Mutating a minibinder against the recombinase XerC

The target was XerC, a bacterial tyrosine recombinase that helps separate chromosome dimers. The site was a broad one, taking in helices near both ends of the chain and a loop between them, and the binder was a helical miniprotein of 68 residues.

Target sequence: MAEAAQIQSVLSESIDRYLDFLEFEGHFSPLTVRNYTLYLKRILGFISKKVQKPKISDISASVIEDYKKDLAKMGLSTKTLGFHLIALRSFLKWERRKGVKTLNAEEVLVPKTASSKMDFLSGEDVEKLMNAPDLKTVQGKRDKAIMELLYSTGLRVSELANLDRDNIDFIKKEIIIVSTGKKQRFIFLSLRALGWIENYLKSRKDGGKPLFIHHKGSTNGNTRLTVRSIQRAILKYKKKAAIKSEVTPKTLRSSFAVDLLMAGADTRSVQKMLGHKNISTTQIYTHVTNKQPRNINETFHGKGGKD

Starting binder: SFEDIDEAILKVLGGENENGVEIAQLVLENMSKESLEEMEGLIRNQDKYPISEDRKERVLKFIKELLS

Folding the sequences together gives this model.
């Protein structure tokens, strides 16, 4: 029995107008529009089984609770159920901005586990990882400097691999990055990261341009370290440190980003301590004025990372 | 924990830190595509934090670029 309500109803037409808005005016990505289409058409189908030619007002709190149960019966995960409800909230809010009487979007309760996680390391695991390299070897000094740099700057592993010695300004405590087709950007370095970079460079016997090089084998000697080699080294140190969590260059970068976010989200505490803007933000972006953190005992990121 | 990250992003975007968009962008570029889709919806639909239209537009444009 074909559902005539899915062909023409007030609700169906409203959803179609919303999807057109998302696609052509709303700045939603094509994937998001595709997914919202799926989610909203599914609830339209659910309501159409209960109500002939449904209206937007037929979206009630009780209908939503029944819909949640229906989605669970279909075997959808709690995460996927959450995506459906987020799309519904977006639709209801858009209709209300147009003056249409609808259920308040805040009455559409999204399950607590709807958010996808970003992998990051605990402070304890970061310290275990950072202490895993054997500092008696030139390779261990290199790998220590690499991981300290990844964690303290948020550099992509490809950016780090492409660094040259002269990209490090030891006086200004900065890295100079030139992105493809972009202007230079400056990233401030913690005293900790600078110290480990300097410790590694003192153990180098070559004058080679790359900051990080292979130290093993005649076939790879003194050539620029590859992204793959950095990834393998980090995996080795994860295993040596007996860290159960996933550890990759991305995970280290994610851990830095979370630390920066939490520092930035607590503006009262951070601003009072620094007297200025967040130091980590200054390290990531170019500033035209003196932004060096003269009045803190260490860079914000280097406060021991465990505050 | 993930809810804490989502909340923190919204709080930073709605706060007084003038680098709030740049902080959010750094976090967002480390998120999975599924998390970015969810975050896009949350930024558009939440009313708890007073995110300016300029900041909202900048962050949503960045998410669109990450998803493309």
């Amino acid at each position: 029995m074909a559902e005539a309500a899915q062909i023409q109803s007030v609700l169906s037409e409203s959803i179609d107008r919303y999807l057109d808005f998302l696609e052509f005016e709303g700045h939603f990505s094509p994937l998001t529009v595709r997914n919202y289409t799926l989610y909203l058409k599914r609830i339209l189908g659910f309501i159409s089984k209960k109500v002939q030619k449904p209206k937007i007002s037929d979206i009630s709190a009780s209908v939503i609770e029944d819909y949640k149960k229906d989605l669970a019966k279909m075997g959808l995960s709690t995460k996927t159920l959450g995506f459906h409800l987020i799309a519904l909230r977006s639709f209801l809010k858009w209709e209300r901005r147009k003056g249409v009487k609808t259920l308040n979007a805040e009455e559409v309760l999204v399950p607590k586990t709807a958010s996808s996680k970003m992998d990051f390391l605990s402070g304890e695991d970061v310290e275990k990882l950072m202490n895993a390299p054997d500092l008696k070897t030139v390779q261990g000094k290199r790998d220590k400097a690499i991981m300290e740099l990844l964690y303290s700057t948020g550099l992509r592993v490809s950016e780090l691999a492409n660094l040259d010695r002269d990209n490090i300004d030891f006086i200004k405590k900065e890295i100079i990055i030139v992105s493809t087709g972009k202007k230079q950007r400056f990233i401030f370095l913690s005293l900790r990261a600078l110290g480990w970079i300097e410790n590694y460079l003192k153990s180098r016997k070559d004058g080679g341009k790359p900051l990080f090089i292979h130290h093993k084998g005649s076939t790879n000697g003194n050539t620029r370290l590859t992204v793959r080699s950095i990834q393998r080294a980090i995996l080795k140190y994860k295993k040596k440190a007996a860290i159960k969590s996933e550890v990759t260059p991305k995970t280290l970068r994610s851990s830095f980003a979370v630390d920066l976010l939490m520092a930035g989200a607590d503006t009262r505490s951070v601003q009072k301590m620094l007297g200025h803007k967040n130091i980590s933000t200054t390290q990531i972006y170019t500033h035209v004025t003196n932004k060096q953190p003269r009045n803190i005992n260490e860079t914000f990121h280097g406060k021991g990372g465990k505050d | 924990s993930f809810e804490d990250i989502d909340e923190a992003i919204l709080k930073v975007l709605g706060g007084e830190n003038e680098n709030g968009v740049e902080i959010a962008q750094l976090v967002l570029e480390n998120m999975s595509k599924e998390s970015l889709e969810e975050m896009e919806g949350l930024i558009r639909n939440q009313d708890k934090y007073p995110i300016s239209e300029d900041r909202k537009e900048r962050v949503l444009k960045f998410i669109k670029e990450l998803l493309s």

Nothing here was measured at the bench: both the structures and the changes in binding were computed. Each mutant was made from the best binder up to that point, which I will call the parent sequence.

We began with E3K/N17D/R44E/K64E. The binder's R44 had rested on target F28 and hydrogen-bonded to the backbone of G26, while its K64 lay against target H27 and S29. Its E3 and N17 only grazed XerC. Predicted binding was about the same, so the parent sequence stayed. In a shifted pose, the new glutamates kept target F28 and S29, and the new lysine met target K112. The lost hydrogen bond was perhaps worth little, although opposing effects could have cancelled.

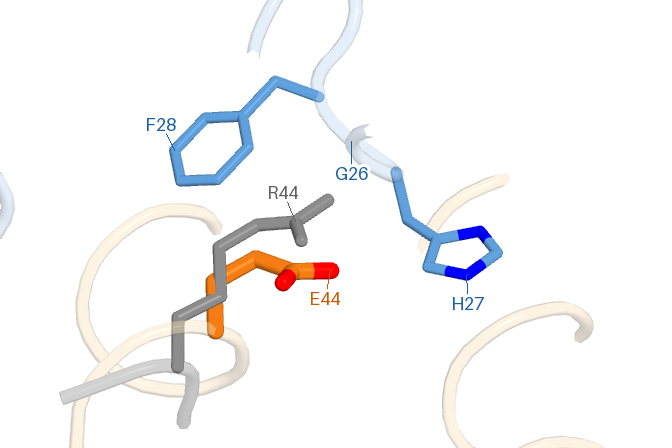
R44E beside target G26, H27 and F28, with the old side chain gray, the new one orange and target residues blue. Throughout, dashed lines are the polar contacts of just the one model drawn; the discussion ignores those that don't recur across predictions.

V27M changed a valine in the binder's second helix that sat against target M118, A257 and L261. This mutant was a poorer predicted binder and was dropped. It could not be placed reliably on XerC, so I can only suggest that methionine, though hydrophobic, was too long for the space.

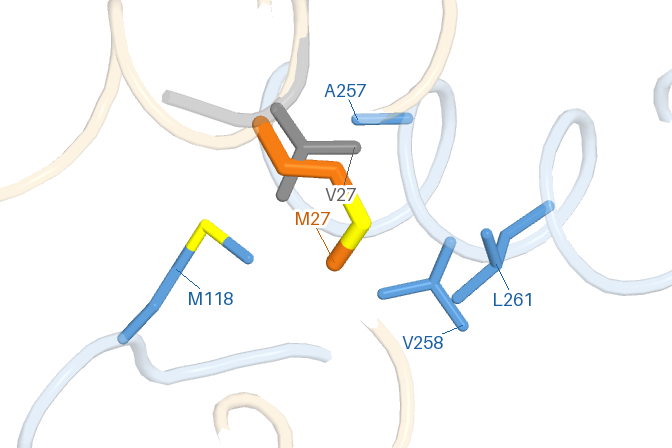
V27M with target M118, A257, V258 and L261.

One turn earlier on that helix, I23N replaced an isoleucine lying on target L260 and L261. The result was again a poorer predicted binder, with no trustworthy pose. Leucine side chains offer an amide no hydrogen-bond partners, which probably made asparagine a bad match.

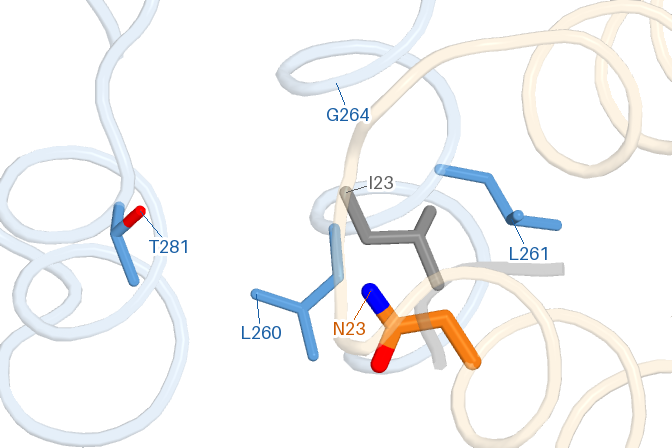
I23N near target L260, L261, G264 and T281.

Next came N30F, also in the second helix, where the asparagine had hydrogen-bonded to target R253 and touched S254. The mutant was a far better predicted binder and became the parent sequence. The ring lay among target M118, K250, R253, S254 and A257, and the binder's first helix gained contacts with target M118, G264 and A265. Lysine and arginine carry their charges on long hydrocarbon stems, so this seemingly polar patch probably offered a good deal of nonpolar surface to bury.

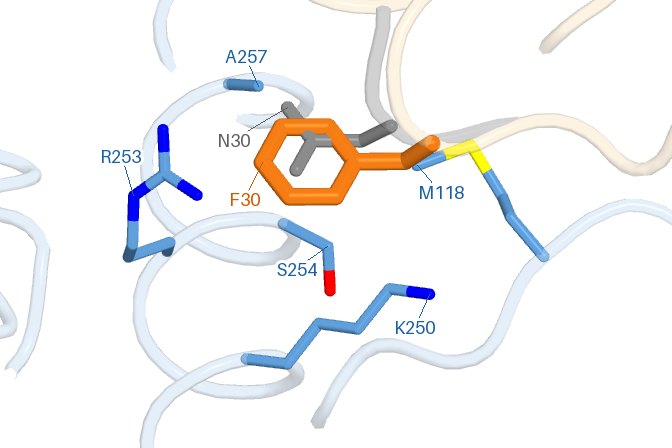
N30F among target M118, K250, R253, S254 and A257.

L26F altered a leucine one turn away, which at this stage touched target A257 and H287. It gave a better predicted binder and was carried forward. The phenylalanine lay against target F256, A257 and L260, while distant parts of the binder lost contact with target I86 and S29. Fuller coverage of the hydrophobic helix face seems to have outweighed those losses.

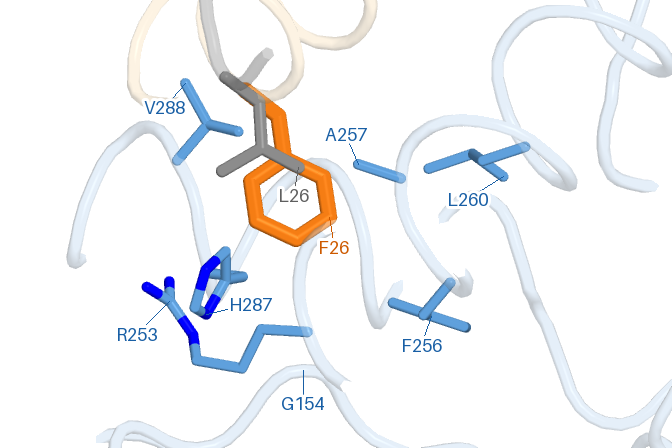
L26F with nearby target residues, including F256, A257, L260 and H287.

In the loop between the binder's first two helices, N17T replaced an asparagine that only brushed target G264 and V270. Predicted binding hardly moved, and the mutation was not kept. Threonine did form a hydrogen bond to the backbone of target G264, but at the edge of an interface such a bond may simply replace one to water.

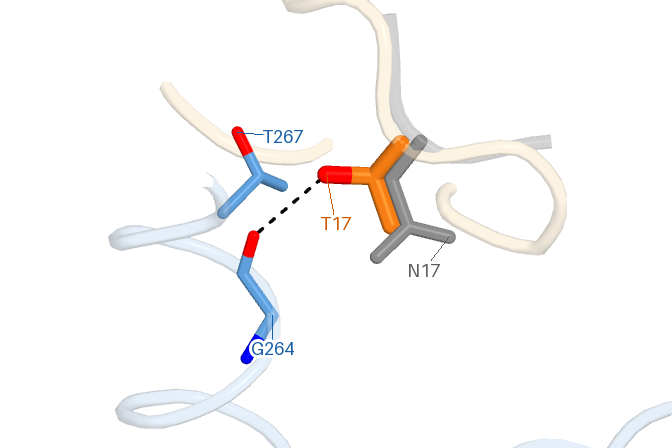
N17T near target G264 and T267, with the old binder laid onto the new pose.

F30A exchanged the ring that touched target M118, K250, R253, S254 and A257 for a methyl group. This was a far poorer predicted binder, so phenylalanine stayed. No dependable pose emerged, consistent with the ring having anchored the binder by filling space that alanine could not.

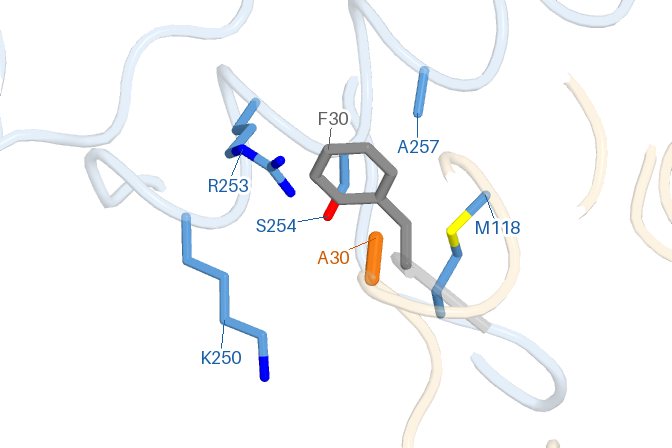
F30A with target M118, K250, R253, S254 and A257.

Then came M31Y/E38Y/N45T/L67R. The binder's M31 had touched target K117, and its E38 had formed a salt bridge with the same lysine; its N45 and L67 had no consistent partners. The combination proved a better predicted binder, and all four mutations entered the parent sequence.

The pose shifted. Binder Y31 met target M118, and Y38, in the third helix, spread over target K79, G82, F83 and I86. Binder T45 reached target R89 and S90, while R67 scarcely met XerC. The binder's D47 also gained a salt bridge to target K93. A glycine leaves a hollow on a helix surface, so target G82 may have made room for the tyrosine ring, but no mutation was tested alone and none can take the credit.

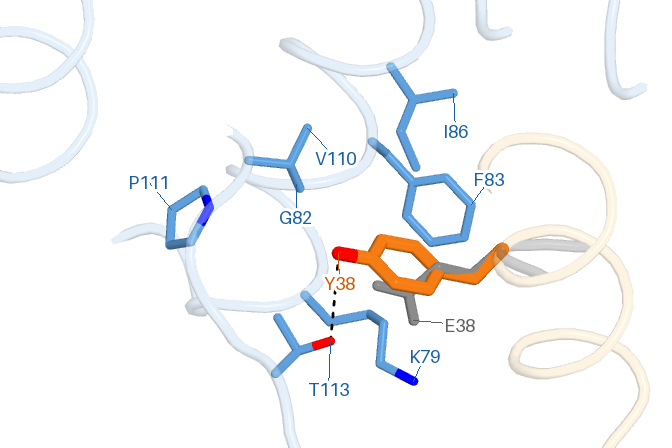
E38Y near target K79, G82, F83 and I86, with the old binder laid onto the new pose.

In E22K/E29F/E34T/R44L, the binder's E29 had been forming salt bridges with target R156 and R253. Its E34 had touched target F83, its R44 target F28, and its E22 had just skimmed target V288. Out came a far poorer predicted binder, which was set aside. The pose moved, with binder K22 hydrogen-bonding to target T281 and touching I284, F29 on target V288, T34 on target K79 and F83, and L44 still on target F28. Losing the salt bridges was a plausible cause, though the other mutations, or the first helix leaving target A265, could also have mattered.

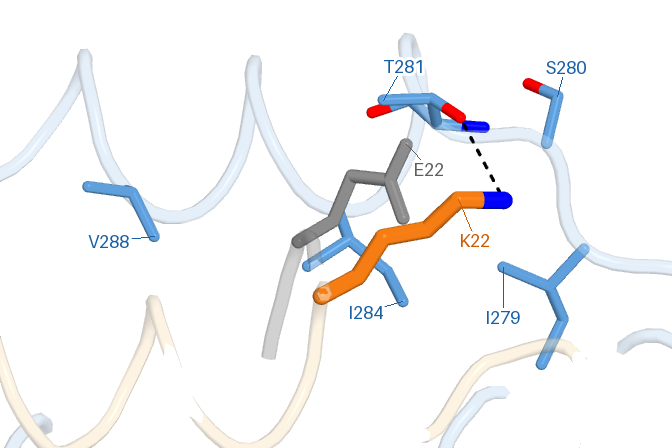
E22K near target I279, S280, T281, I284 and V288.

E7R reversed a charge in the binder's first helix, where the glutamate had made only glancing contact with target K112. The mutant was neither a better nor a poorer predicted binder, and the parent sequence stood. Arginine lay against that lysine, so any gain in contact may have been offset by repulsion between the positive charges.

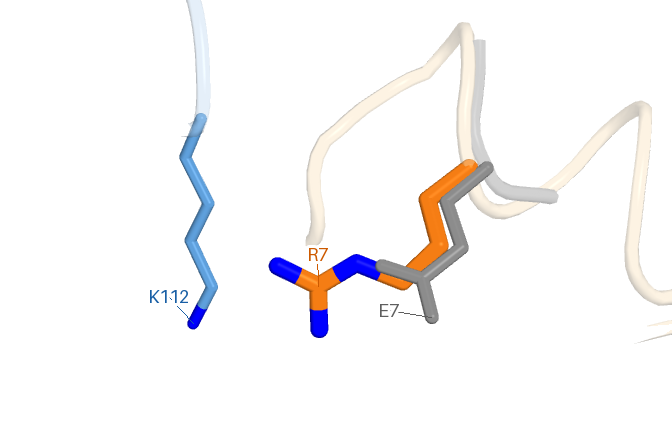
E7R beside target K112.

V12H/I23W/G41L/T45E spanned three binder helices. V12 had rested on target L261, G264 and A265, and I23 on target L260 and L261. G41 had hardly reached target Y36 and I86, and T45 had touched target R89 and S90. This mutant was a far poorer predicted binder and was discarded.

Yet its contacts looked plentiful. The histidine hydrogen-bonded to the backbone of target L261, the tryptophan extended to target G264 and V270, the leucine met target Y36, F83 and I86, and the glutamate hydrogen-bonded to target S90. These contacts did not explain the result. Bulky or polar groups may have been awkward around target L261, but the blame could not be assigned.

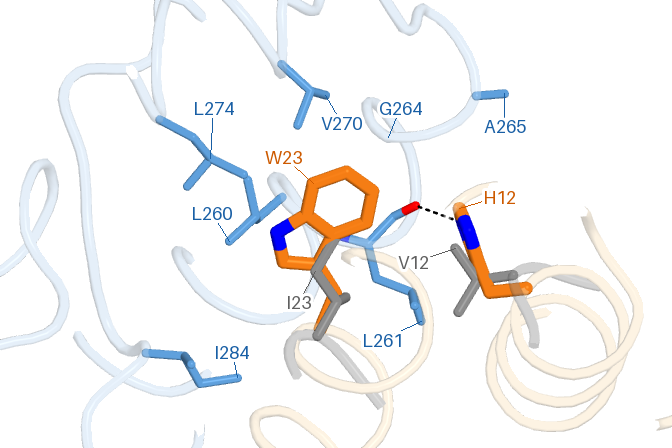
I23W and V12H with target residues including L260, L261, G264, A265 and V270.

E18D shortened a binder loop residue that lay just within reach of target V270. Predicted binding was essentially unchanged, and glutamate was retained. The aspartate found no lasting partner, suggesting that this position contributed little.

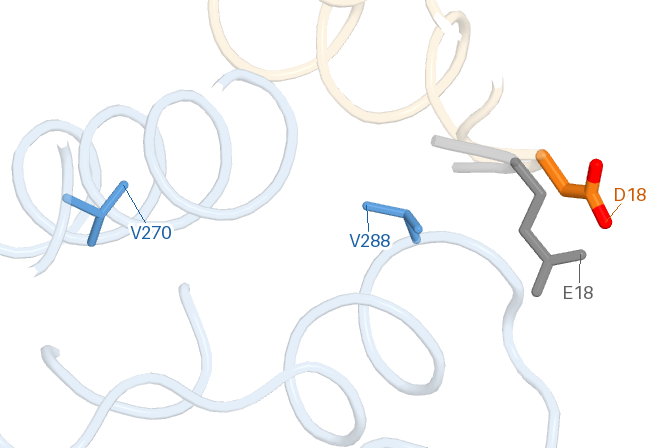
E18D near target V270 and V288.

F30N put the original asparagine into the current parent sequence, replacing the ring that lay among target M118, K250, R253, S254 and A257. It made a far poorer predicted binder and was not adopted. Asparagine regained its hydrogen bond to target R253 and touched M118, but the ring's other contacts went, as did that between binder V27 and target M118. Apparently neither the hydrogen bond nor the intervening mutations could substitute for the ring.

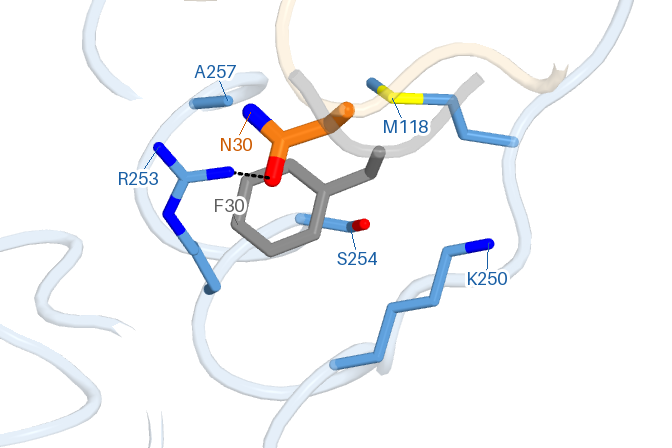
F30N among target M118, K250, R253, S254 and A257.

F30Y added a hydroxyl to the same ring, amid the same target neighbours. The mutant was a far poorer predicted binder, and phenylalanine again remained. Tyrosine kept all those neighbours and even hydrogen-bonded to target R253, while the binder's Y38 lost target K79 and G82. The local contacts did not account for so large a drop. Possibly the hydroxyl was costly to bury, or nudged the binder enough to loosen its third helix.

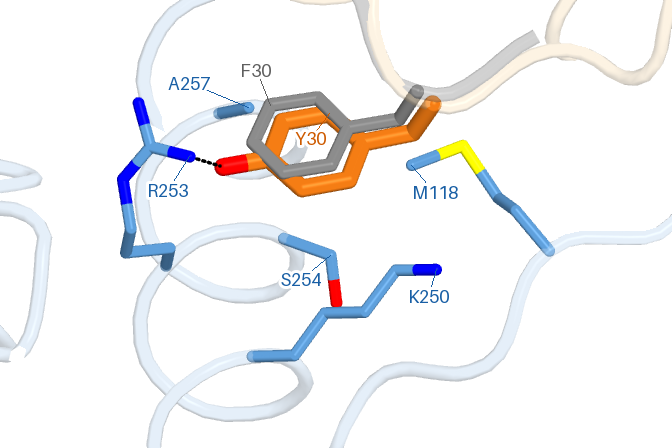
F30Y among target M118, K250, R253, S254 and A257.

In N19S/F26Y/V27L/R55L, the binder's N19 had touched target I284, its F26 target R253, F256, A257 and L260, and its V27 target M118, A257 and L261. Its R55 had no regular partner. This was a far poorer predicted binder, leaving the parent sequence unchanged, and it yielded no reliable pose. Crowding at position 27 would fit the earlier methionine result, and a buried hydroxyl at 26 might also have hurt, but neither was isolated.

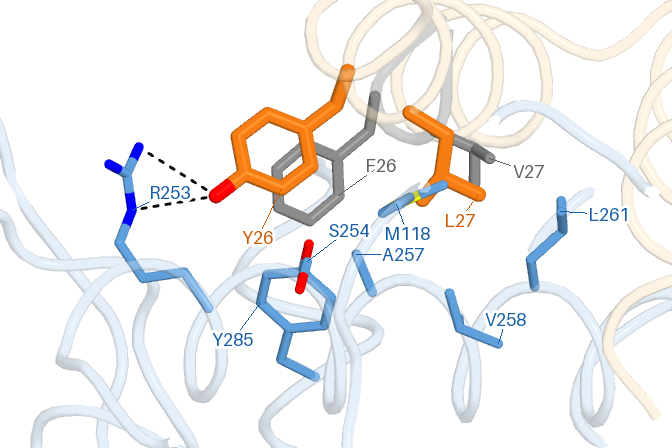
F26Y and V27L with target residues including M118, R253, A257 and L261.

The best design overall therefore carried L26F/N30F/M31Y/E38Y/N45T/L67R. It was a far better predicted binder than the start, with a confidently modelled interface.

Final binder: SFEDIDEAILKVLGGENENGVEIAQFVLEFYSKESLEYMEGLIRTQDKYPISEDRKERVLKFIKELRS

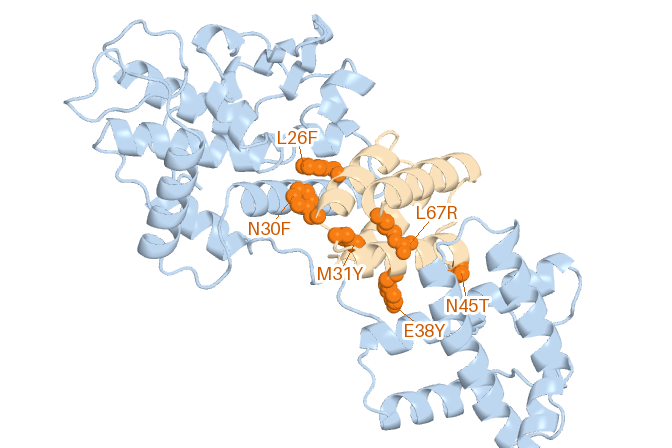
The final complex, with the target pale blue, the binder pale orange and side chains that differ from the start as orange spheres.

So what did XerC want from a binder? The predictions favored a hydrophobic face on the second helix, set against target M118 and the stretch from K250 to L261. On the binder, that meant phenylalanine at 30 above all, phenylalanine at 26, a compact valine at 27 and a nonpolar isoleucine at 23. With less certainty, since the evidence came from combined mutations, they favored valine at 12, glutamate at 29 facing target R156 and R253, and the set that included tyrosines at 31 and 38 and threonine at 45. They argued against shrinking the ring at 30 or giving it a hydroxyl, lengthening 27, or making 23 polar. The changes at peripheral positions 7, 17 and 18 made little difference, and an added hydrogen bond was no predicted substitute for a well-fitted nonpolar side chain.